The starting design was a 70-residue helical minibinder directed at a DUF3806 domain-containing protein from Corynebacterium.

Target sequence: MLSMDIQQLDAETTAWKDSLLRAAQEAGFHFEPPKLFEDFETMVEQYKQAAASDPDIDVTDIQQMWGIVVGEYLREKMGMEWVVITDDYGTDLAILATAPNGDHVYSCPIIVVGKRFSPDYEPGQLEFFCNQFMVTSLAQLQ

Starting design: RSFAEQVRTPPAALEYLAELRRYVDSSSPSGRRPVKRALLDRLEAAARSIDDDPAARNAITPELVLVLLN

The two are predicted to dock like this:
């Protein structure tokens, strides 16, 4: 059953994404390894400590910021484009490329990052995702 | 290490699938985890079959691994 719809970013969504990229750049985020992943590990460990004291802590803004940073890293490395994808689980900002046979390869980086704000997060999990997403996407896109 | 190299032999494929299983099991709770575990079980069975049927490696595709990663 087909369950995916792909739309180009409209002007409002583009402006929102670009403002997050600009804010991340001004805040000193590193968009490339090793600092990208080192800083993420530090931030998630701080989150785990804060969440132990305040389980209702709101991570929406930091999840969006880190998702855009990780997504832009992957987009640039893989030659992908930002799109909006609607699937069985919802509508999300994604990076996407299309293989010669018409298959789509994509990831929703805000969702990917959001899964890592958890007491169960194991160190290195985001880096593993990024590295394997790139290796596997390369194979799919050939 | 390329995707093809990771799944070329049973030892390589099973080692890679074990890494993917650790990744899936350590993810935040989601509606997809049981489906991903079932998928991993099928891919592991395919990996164990490679020596007897080399075409079994073809069941371990980039598309299915992308499902596990996302």
């Amino acid at each position: 059953m087909l369950s995916m719809d792909i739309q180009q970013l409209d002007a409002e969504t583009t402006a929102w994404k670009d403002s997050l990229l600009r804010a991340a750049q001004e805040a000193g985020f590193h968009f490339e390894p090793p600092k990208l992943f080192e800083d993420f590990e530090t931030m998630v460990e701080q989150y785990k400590q804060a969440a132990a004291s305040d389980p209702d802590i709101d991570v929406t803004d930091i999840q969006q910021m880190w998702g855009i940073v990780v997504g832009e890293y992957l987009r640039e490395k893989m030659g992908m484009e930002w799109v909006v994808i609607t699937d069985d689980y919802g509508t999300d900002l994604a990076i996407l490329a299309t293989a010669p046979n018409g298959d789509h390869v994509y990831s929703c980086p805000i969702i990917v990052v959001g899964k890592r704000f958890s007491p169960d997060y194991e160190p290195g999990q985001l880096e593993f995702f990024c590295n394997q997403f790139m290796v596997t996407s390369l194979a799919q896109l050939q | 290490r390329s995707f093809a190299e990771q799944v070329r032999t049973p030892p390589a494929a099973l080692e890679y699938l074990a890494e993917l299983r650790r990744y899936v099991d350590s993810s935040s709770p989601s509606g997809r985890r049981p489906v991903k575990r079932a998928l991993l079980d099928r891919l592991e069975a395919a990996a164990r079959s490679i020596d007897d049927d080399p075409a079994a490696r073809n069941a371990i595709t980039p598309e299915l691994v992308l499902v596990l990663l996302n």

The binder lay mainly along the target helix running through Q125 to Q140. From binder helix 1, F3 rested on target T136 and A139, while Q6 hydrogen-bonded to Q132. Helix 2 placed Y16 against target Q132, E19 and L20 against F128, and Y23 against R116, F128 and F129. Helix 5 added P62, V65, L66 and L69, and the terminal N70 reached target K115.

Every structure and binding outcome here came from prediction, with nothing measured experimentally. Each candidate was built on, and compared with, the working design, meaning the best one up to that point.

## Candidate 1: L69V

L69V was expected to leave affinity essentially unchanged. Valine in helix 5 touched target F129 and Q132 just as leucine had, suggesting that a smaller branched side chain sufficed. Elsewhere, binder Q6 lost its hydrogen bond to target Q132 while F3 gained contact with V135, among other shifts. The working design kept leucine.

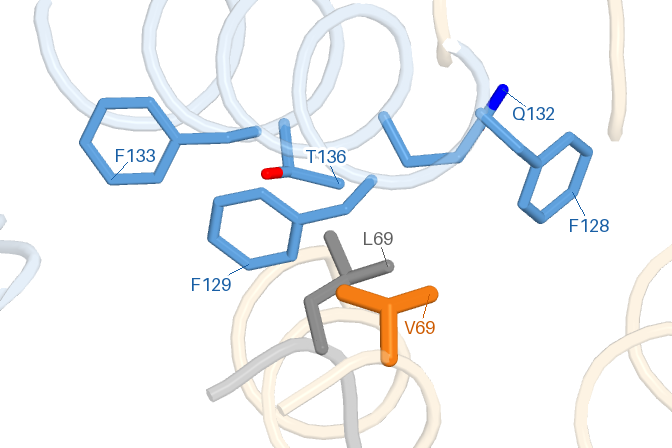
L69V near target F129 and Q132, with the old side chain in gray, the new one in orange and target residues in blue. Throughout, dashed lines are the polar contacts of just the one model drawn; the description keeps to bonds found in a majority of the models.

## Candidate 2: R32Y + P62R + N70P

Together, these substitutions were expected to reduce affinity sharply, and the complex could not be placed with confidence. Binder R32 had made no lasting contact, but P62 had rested on target A139 and Q140, and the backbone of N70 had bonded to K115. A long, charged arginine or a backbone-constraining proline could have disrupted those sites, though neither was tested alone.

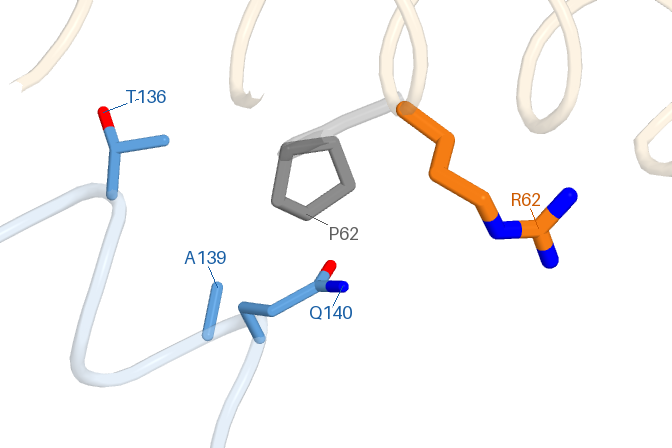
P62R laid onto the earlier design's pose, beside target T136, A139 and Q140.

## Candidate 3: D51A

A reduction in affinity was expected from D51A. Neither aspartate nor alanine at this helix 3 position touched the target consistently, so the contacts offered no explanation. The substitution was set aside.

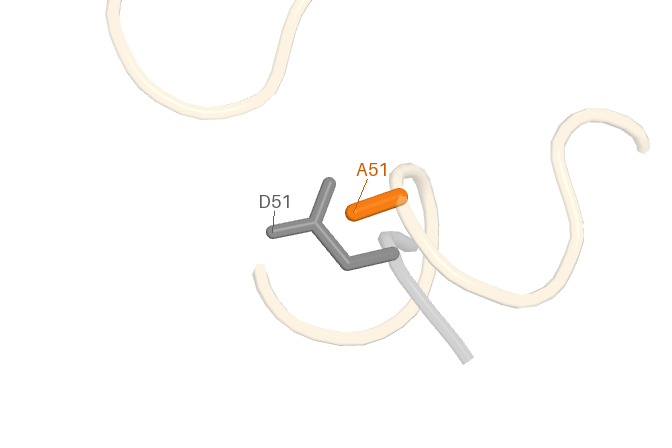
D51A, with no target residue near enough to draw.

## Candidate 4: L69M

Methionine at position 69 was expected to reduce affinity greatly. It still met target F129 and Q132, but binder L66 came away from V105 and F133, and Q6 lost its bond to Q132. That bond had also vanished with the tolerated valine, so the more telling difference may have been a long, unbranched side chain unsettling its helix 5 neighbor.

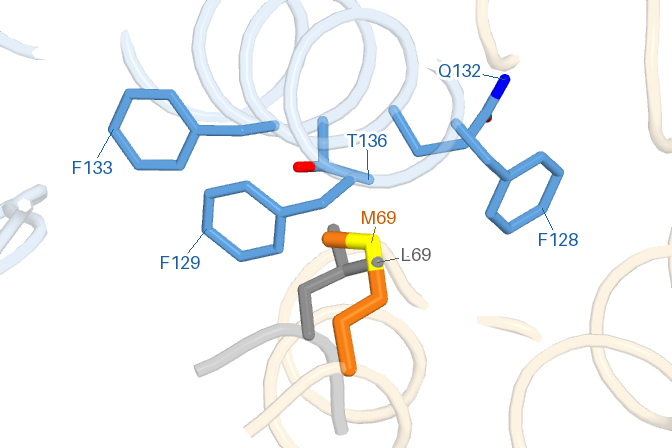
L69M among target F128, F129, Q132, F133 and T136.

## Candidate 5: L69K

L69K was expected to reduce affinity steeply. No reliable pose replaced the one in which leucine had lain on target F129 and Q132. Lysine is long and flexible like methionine, and it probably added the cost of burying a charge beside an aromatic surface.

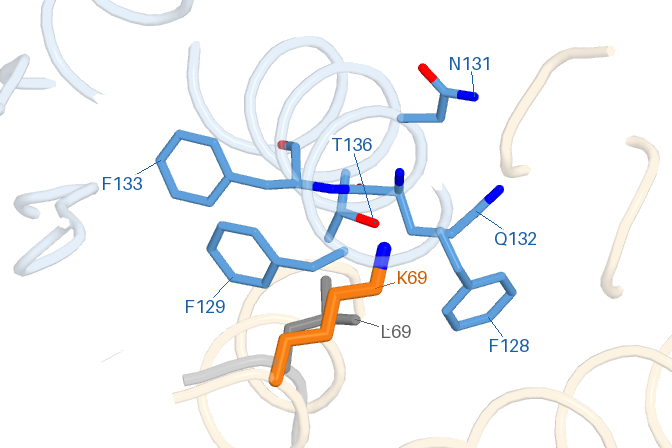
L69K laid onto the earlier design's pose, near target F129, Q132 and F133.

## Candidate 6: P62N

For P62N, the expectation was a large reduction in affinity, with the binder's placement left uncertain. Proline had set its compact, nonpolar ring against target A139 and Q140. Asparagine is polar and leaves the backbone freer, so it may have sacrificed both the fit and the local shape of helix 5.

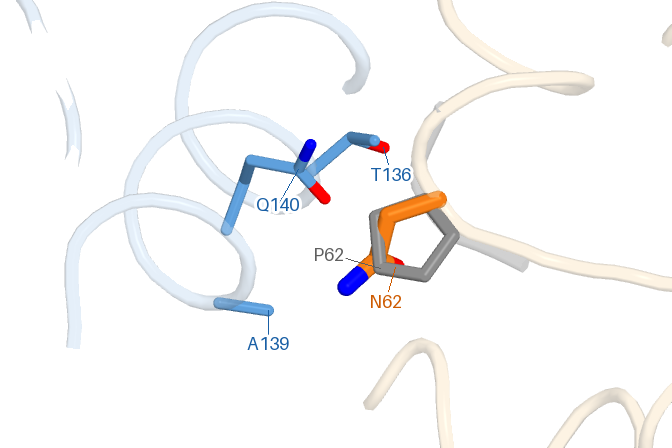
P62N beside target T136, A139 and Q140.

## Candidate 7: Q6P + Y16F + P62V

This combination was expected to reduce affinity severely and yielded no dependable pose. Binder Q6 and Y16 had both hydrogen-bonded to target Q132, which neither a proline nor a phenylalanine side chain can do. Proline could also have distorted helix 1, and the ring at position 62 was gone. The separate effects could not be untangled.

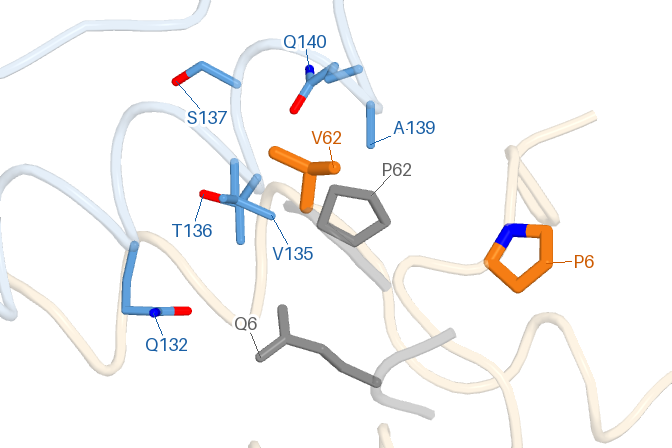
P62V and Q6P near target Q132, T136, A139 and Q140.

## Candidate 8: L20F

L20F was expected to reduce affinity. Leucine in helix 2 had touched target F128, and phenylalanine extended that contact to Q132. Binder L69 gained contact with target F133, while Q6 lost its bond to Q132. The larger ring may have crowded the interface despite touching more of it.

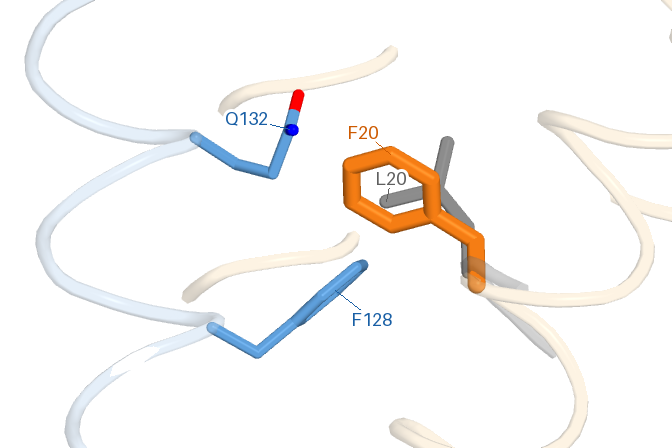
L20F next to target F128 and Q132.

## Candidate 9: Q6M + Y16Q + L69H

Affinity was expected to be much reduced by these substitutions, and the predicted arrangement was unreliable. All three binder positions had contacted target Q132. Methionine gave up the amide of Q6, glutamine removed the ring of Y16, and histidine brought a polar ring to where L69 had met target F129. Any of these could have contributed.

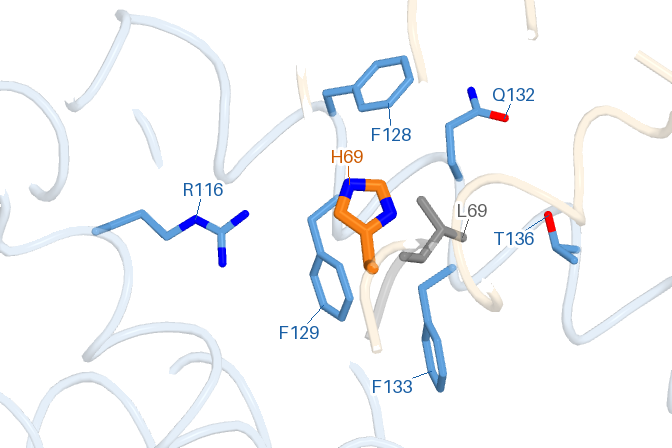
L69H laid onto the earlier design's pose, near target F129, Q132 and F133.

## Candidate 10: R32L

With R32L, affinity was expected to be reduced. This helix 3 position made no sustained contact with the target as either arginine or leucine, leaving the result unexplained by the interface.

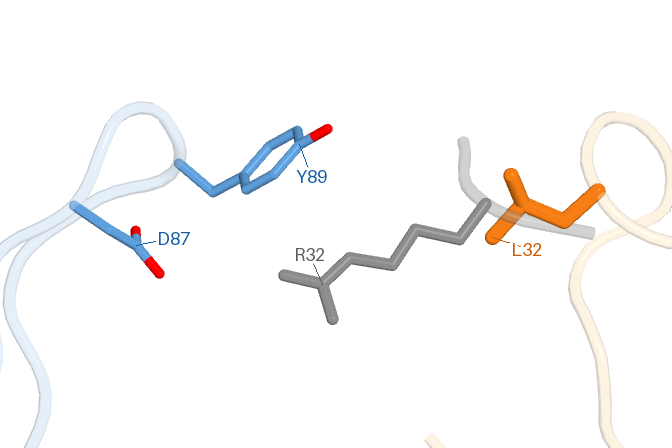
R32L with target D87 and Y89.

## Candidate 11: P62A

A large reduction in affinity was expected for P62A. Where proline had sat firmly on target A139 and Q140, alanine only grazed those residues and T136. Binder F3 also lost contact with T136, and R32 came near the similarly charged target K115. Taken with P62N, this suggested that the site depended on the shape or rigidity of proline's ring.

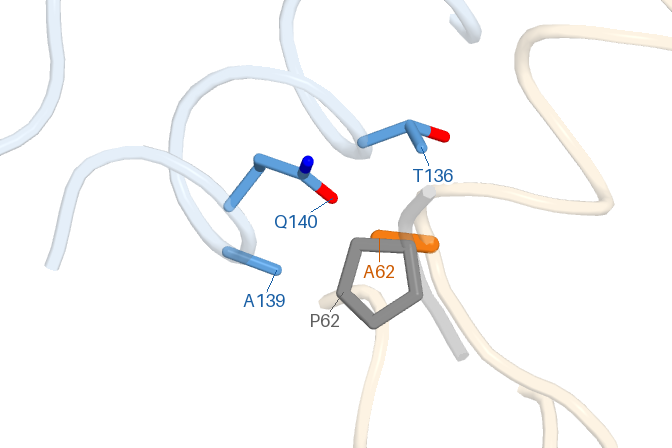
P62A facing target T136, A139 and Q140.

## Candidate 12: V65I

V65I was expected to make no appreciable difference to affinity. Both side chains rested on target T136 from helix 5, so there was apparently room for an extra carbon but little to gain from it. Valine stayed, and the working design was still the starting sequence.

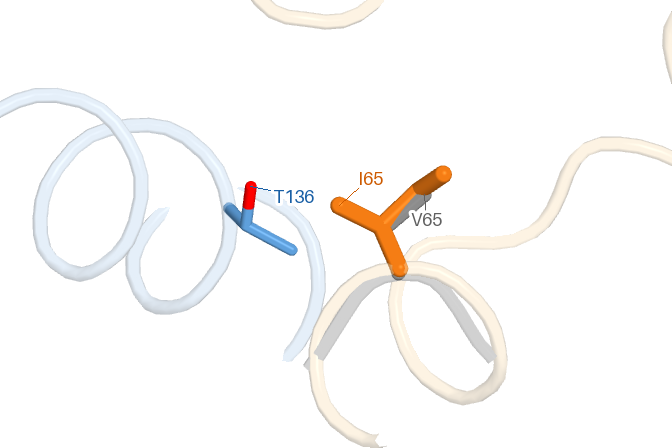
V65I against target T136.

## Candidate 13: F3I + Y23D + G31L

These substitutions were jointly expected to reduce affinity. Binder I3 kept contact with target T136 but no longer reached A139. Binder D23 formed a salt bridge with target R116 and still touched F128, yet lost tyrosine's contact with F129. Loop position 31 stayed clear of the target, and the backbone hydrogen bond between binder S26 and target Q125 disappeared. The new charge pair may not have compensated for the missing aromatic rings.

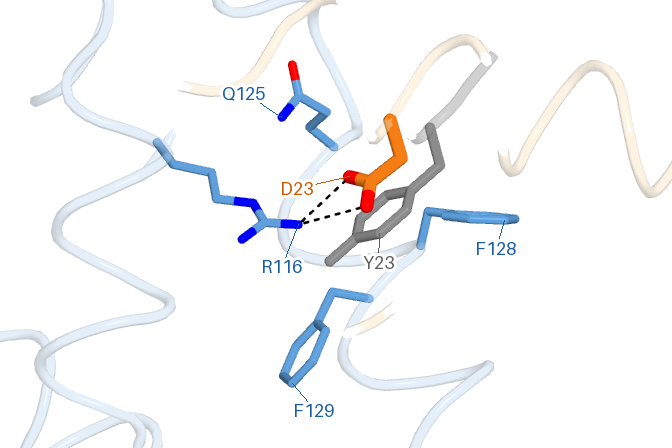
Y23D near target R116, Q125, F128 and F129.

## Candidate 14: L20V

L20V was expected to enhance affinity, and it became the working design. Valine preserved the contact with target F128, and binder N70 settled against S107, although R32 drew close to the positive target K115. Since phenylalanine had fared worse than leucine here, a smaller hydrophobic side chain plausibly let the binder seat more comfortably.

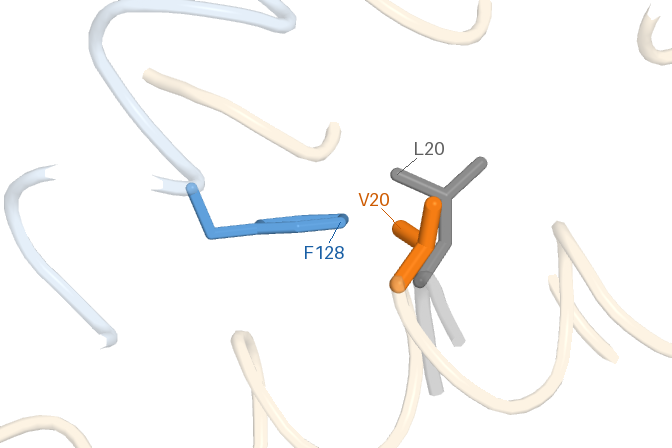
L20V against target F128.

## Candidate 15: S2M + P62Y + N70Y

The expected effect was a steep reduction in affinity, and no convincing pose emerged. Binder S2 had only brushed target V135. N70, however, now hydrogen-bonded to target S107 and the backbone of Y106 as well as K115, and a bulky tyrosine might not have reproduced that network. The sensitive P62 was replaced too, so the cause remained ambiguous.

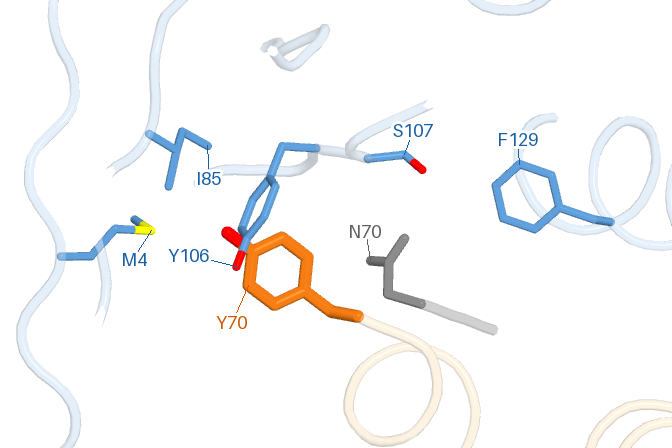
N70Y laid onto the earlier design's pose, near target Y106, S107 and F129.

## Candidate 16: F3H + Y23F + R32K

This set was expected to reduce affinity heavily, leaving the binding mode unresolved. Histidine put a more polar ring where binder F3 had covered target T136 and A139. Y23F kept a ring but removed the hydroxyl available to bond with target R116. R32K preserved the positive charge that had lain near target K115. The first two seemed likelier causes, but none was isolated.

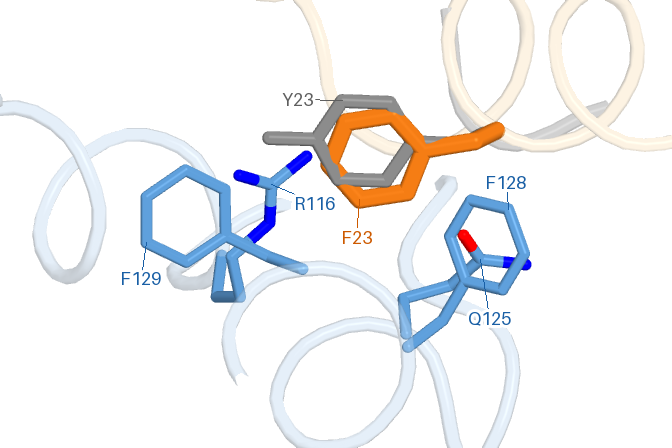
Y23F laid onto the earlier design's pose, among target R116, Q125, F128 and F129.

## Candidate 17: S26T + R33K + D51A

Enhanced affinity was expected from this combination, and all three substitutions entered the working design. At the end of helix 2, S26 had touched and hydrogen-bonded to target Q125, whereas threonine leaned on E122. Binder R22 also gained a salt bridge with E122. Positions 33 and 51 made no persistent target contact. The shift toward E122 may have helped, but no single substitution could be credited, and D51A alone had been unfavorable in the starting design.

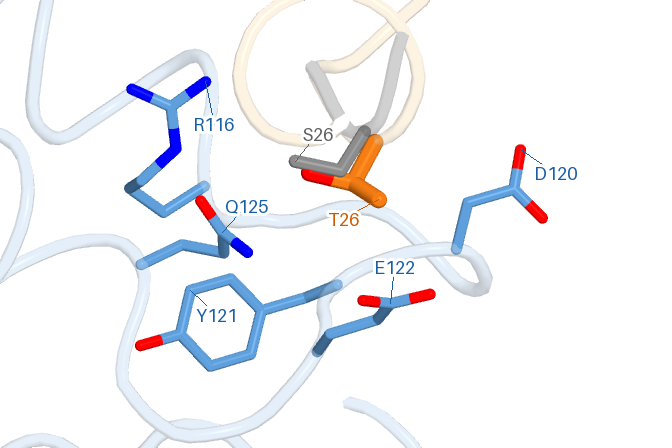
S26T near target R116, Y121, E122 and Q125.

## Candidate 18: Y23K + E63S + N70L

These substitutions were expected to reduce affinity drastically and gave no trustworthy pose. Binder Y23 had spanned target R116, Q125, F128 and F129, and lysine replaced its ring with a charge that could repel R116. Leucine lacked the amide that N70 had offered to target Y106 and S107. Binder E63 had scarcely reached target Q140, so it probably mattered less.

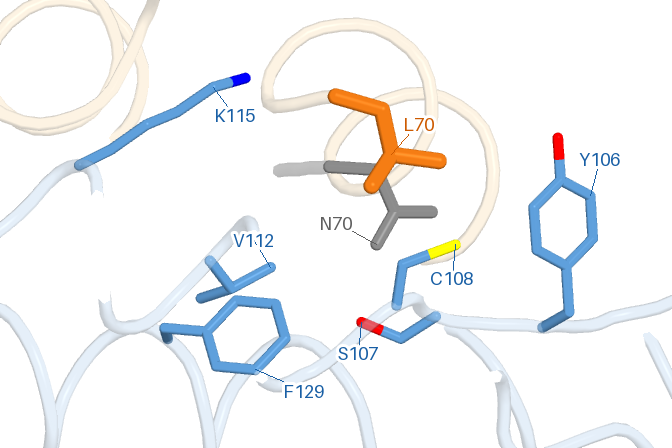
N70L laid onto the earlier design's pose, near target Y106, S107 and K115.

## Candidate 19: P11A

P11A was expected to enhance affinity and was carried forward. Neither residue at this helix 2 position held a contact with the target, but binder S27 gained a hydrogen bond to target R116. Alanine may have subtly adjusted the helix, though any such effect was indirect.

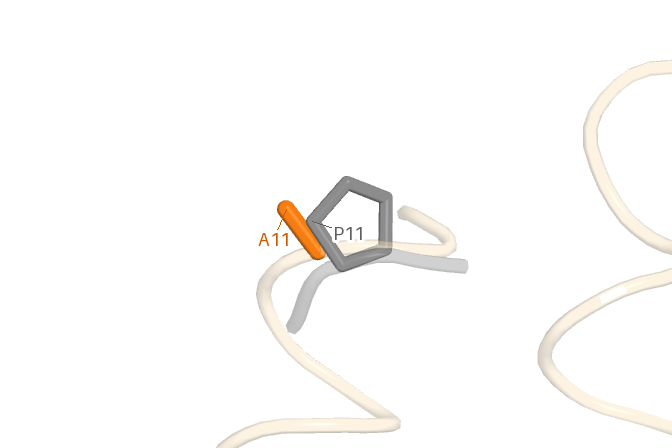
P11A, with no target residue close enough to show.

## The final design

The best design overall carried P11A + L20V + S26T + R33K + D51A. Its interface was confidently predicted, and its affinity was expected to be greatly enhanced over the start.

Final design: RSFAEQVRTPAAALEYLAEVRRYVDTSSPSGRKPVKRALLDRLEAAARSIADDPAARNAITPELVLVLLN

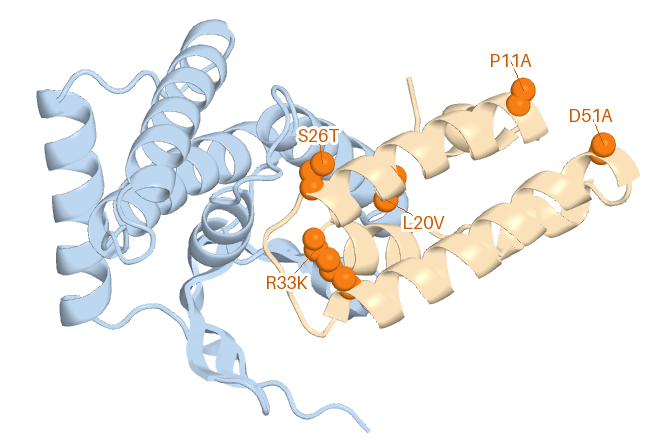
The final complex, with the target in pale blue, the binder in pale orange and side chains that differ from the start as orange spheres.

## What the target wants

The predictions favored compact nonpolar side chains along the target's F128 to Q140 helix. The clearest preferences were binder valine at 20 against target F128, leucine or valine at 69 against F129 and Q132, and proline at 62 against A139 and Q140. Valine or isoleucine served at 65 against target T136, and L66, never varied, covered V105, F133, T136 and Q140.

Around this core, the favored design kept aromatic F3 on target T136 and A139, and Y23 across R116, F128 and F129. It used Q6 and Y16 to hydrogen-bond to target Q132, and N70 to bond to Y106, S107 and K115. Evidence for these binder residues was less direct, since they changed only in combinations. At the edge, binder R22 and T26 met target E122, S27 bonded to R116, and S28 formed a backbone hydrogen bond with K115.

The predictions disfavored extra bulk at binder position 20, long or charged side chains at 69, and every tested replacement of P62. An added contact or salt bridge did not by itself signal higher predicted affinity.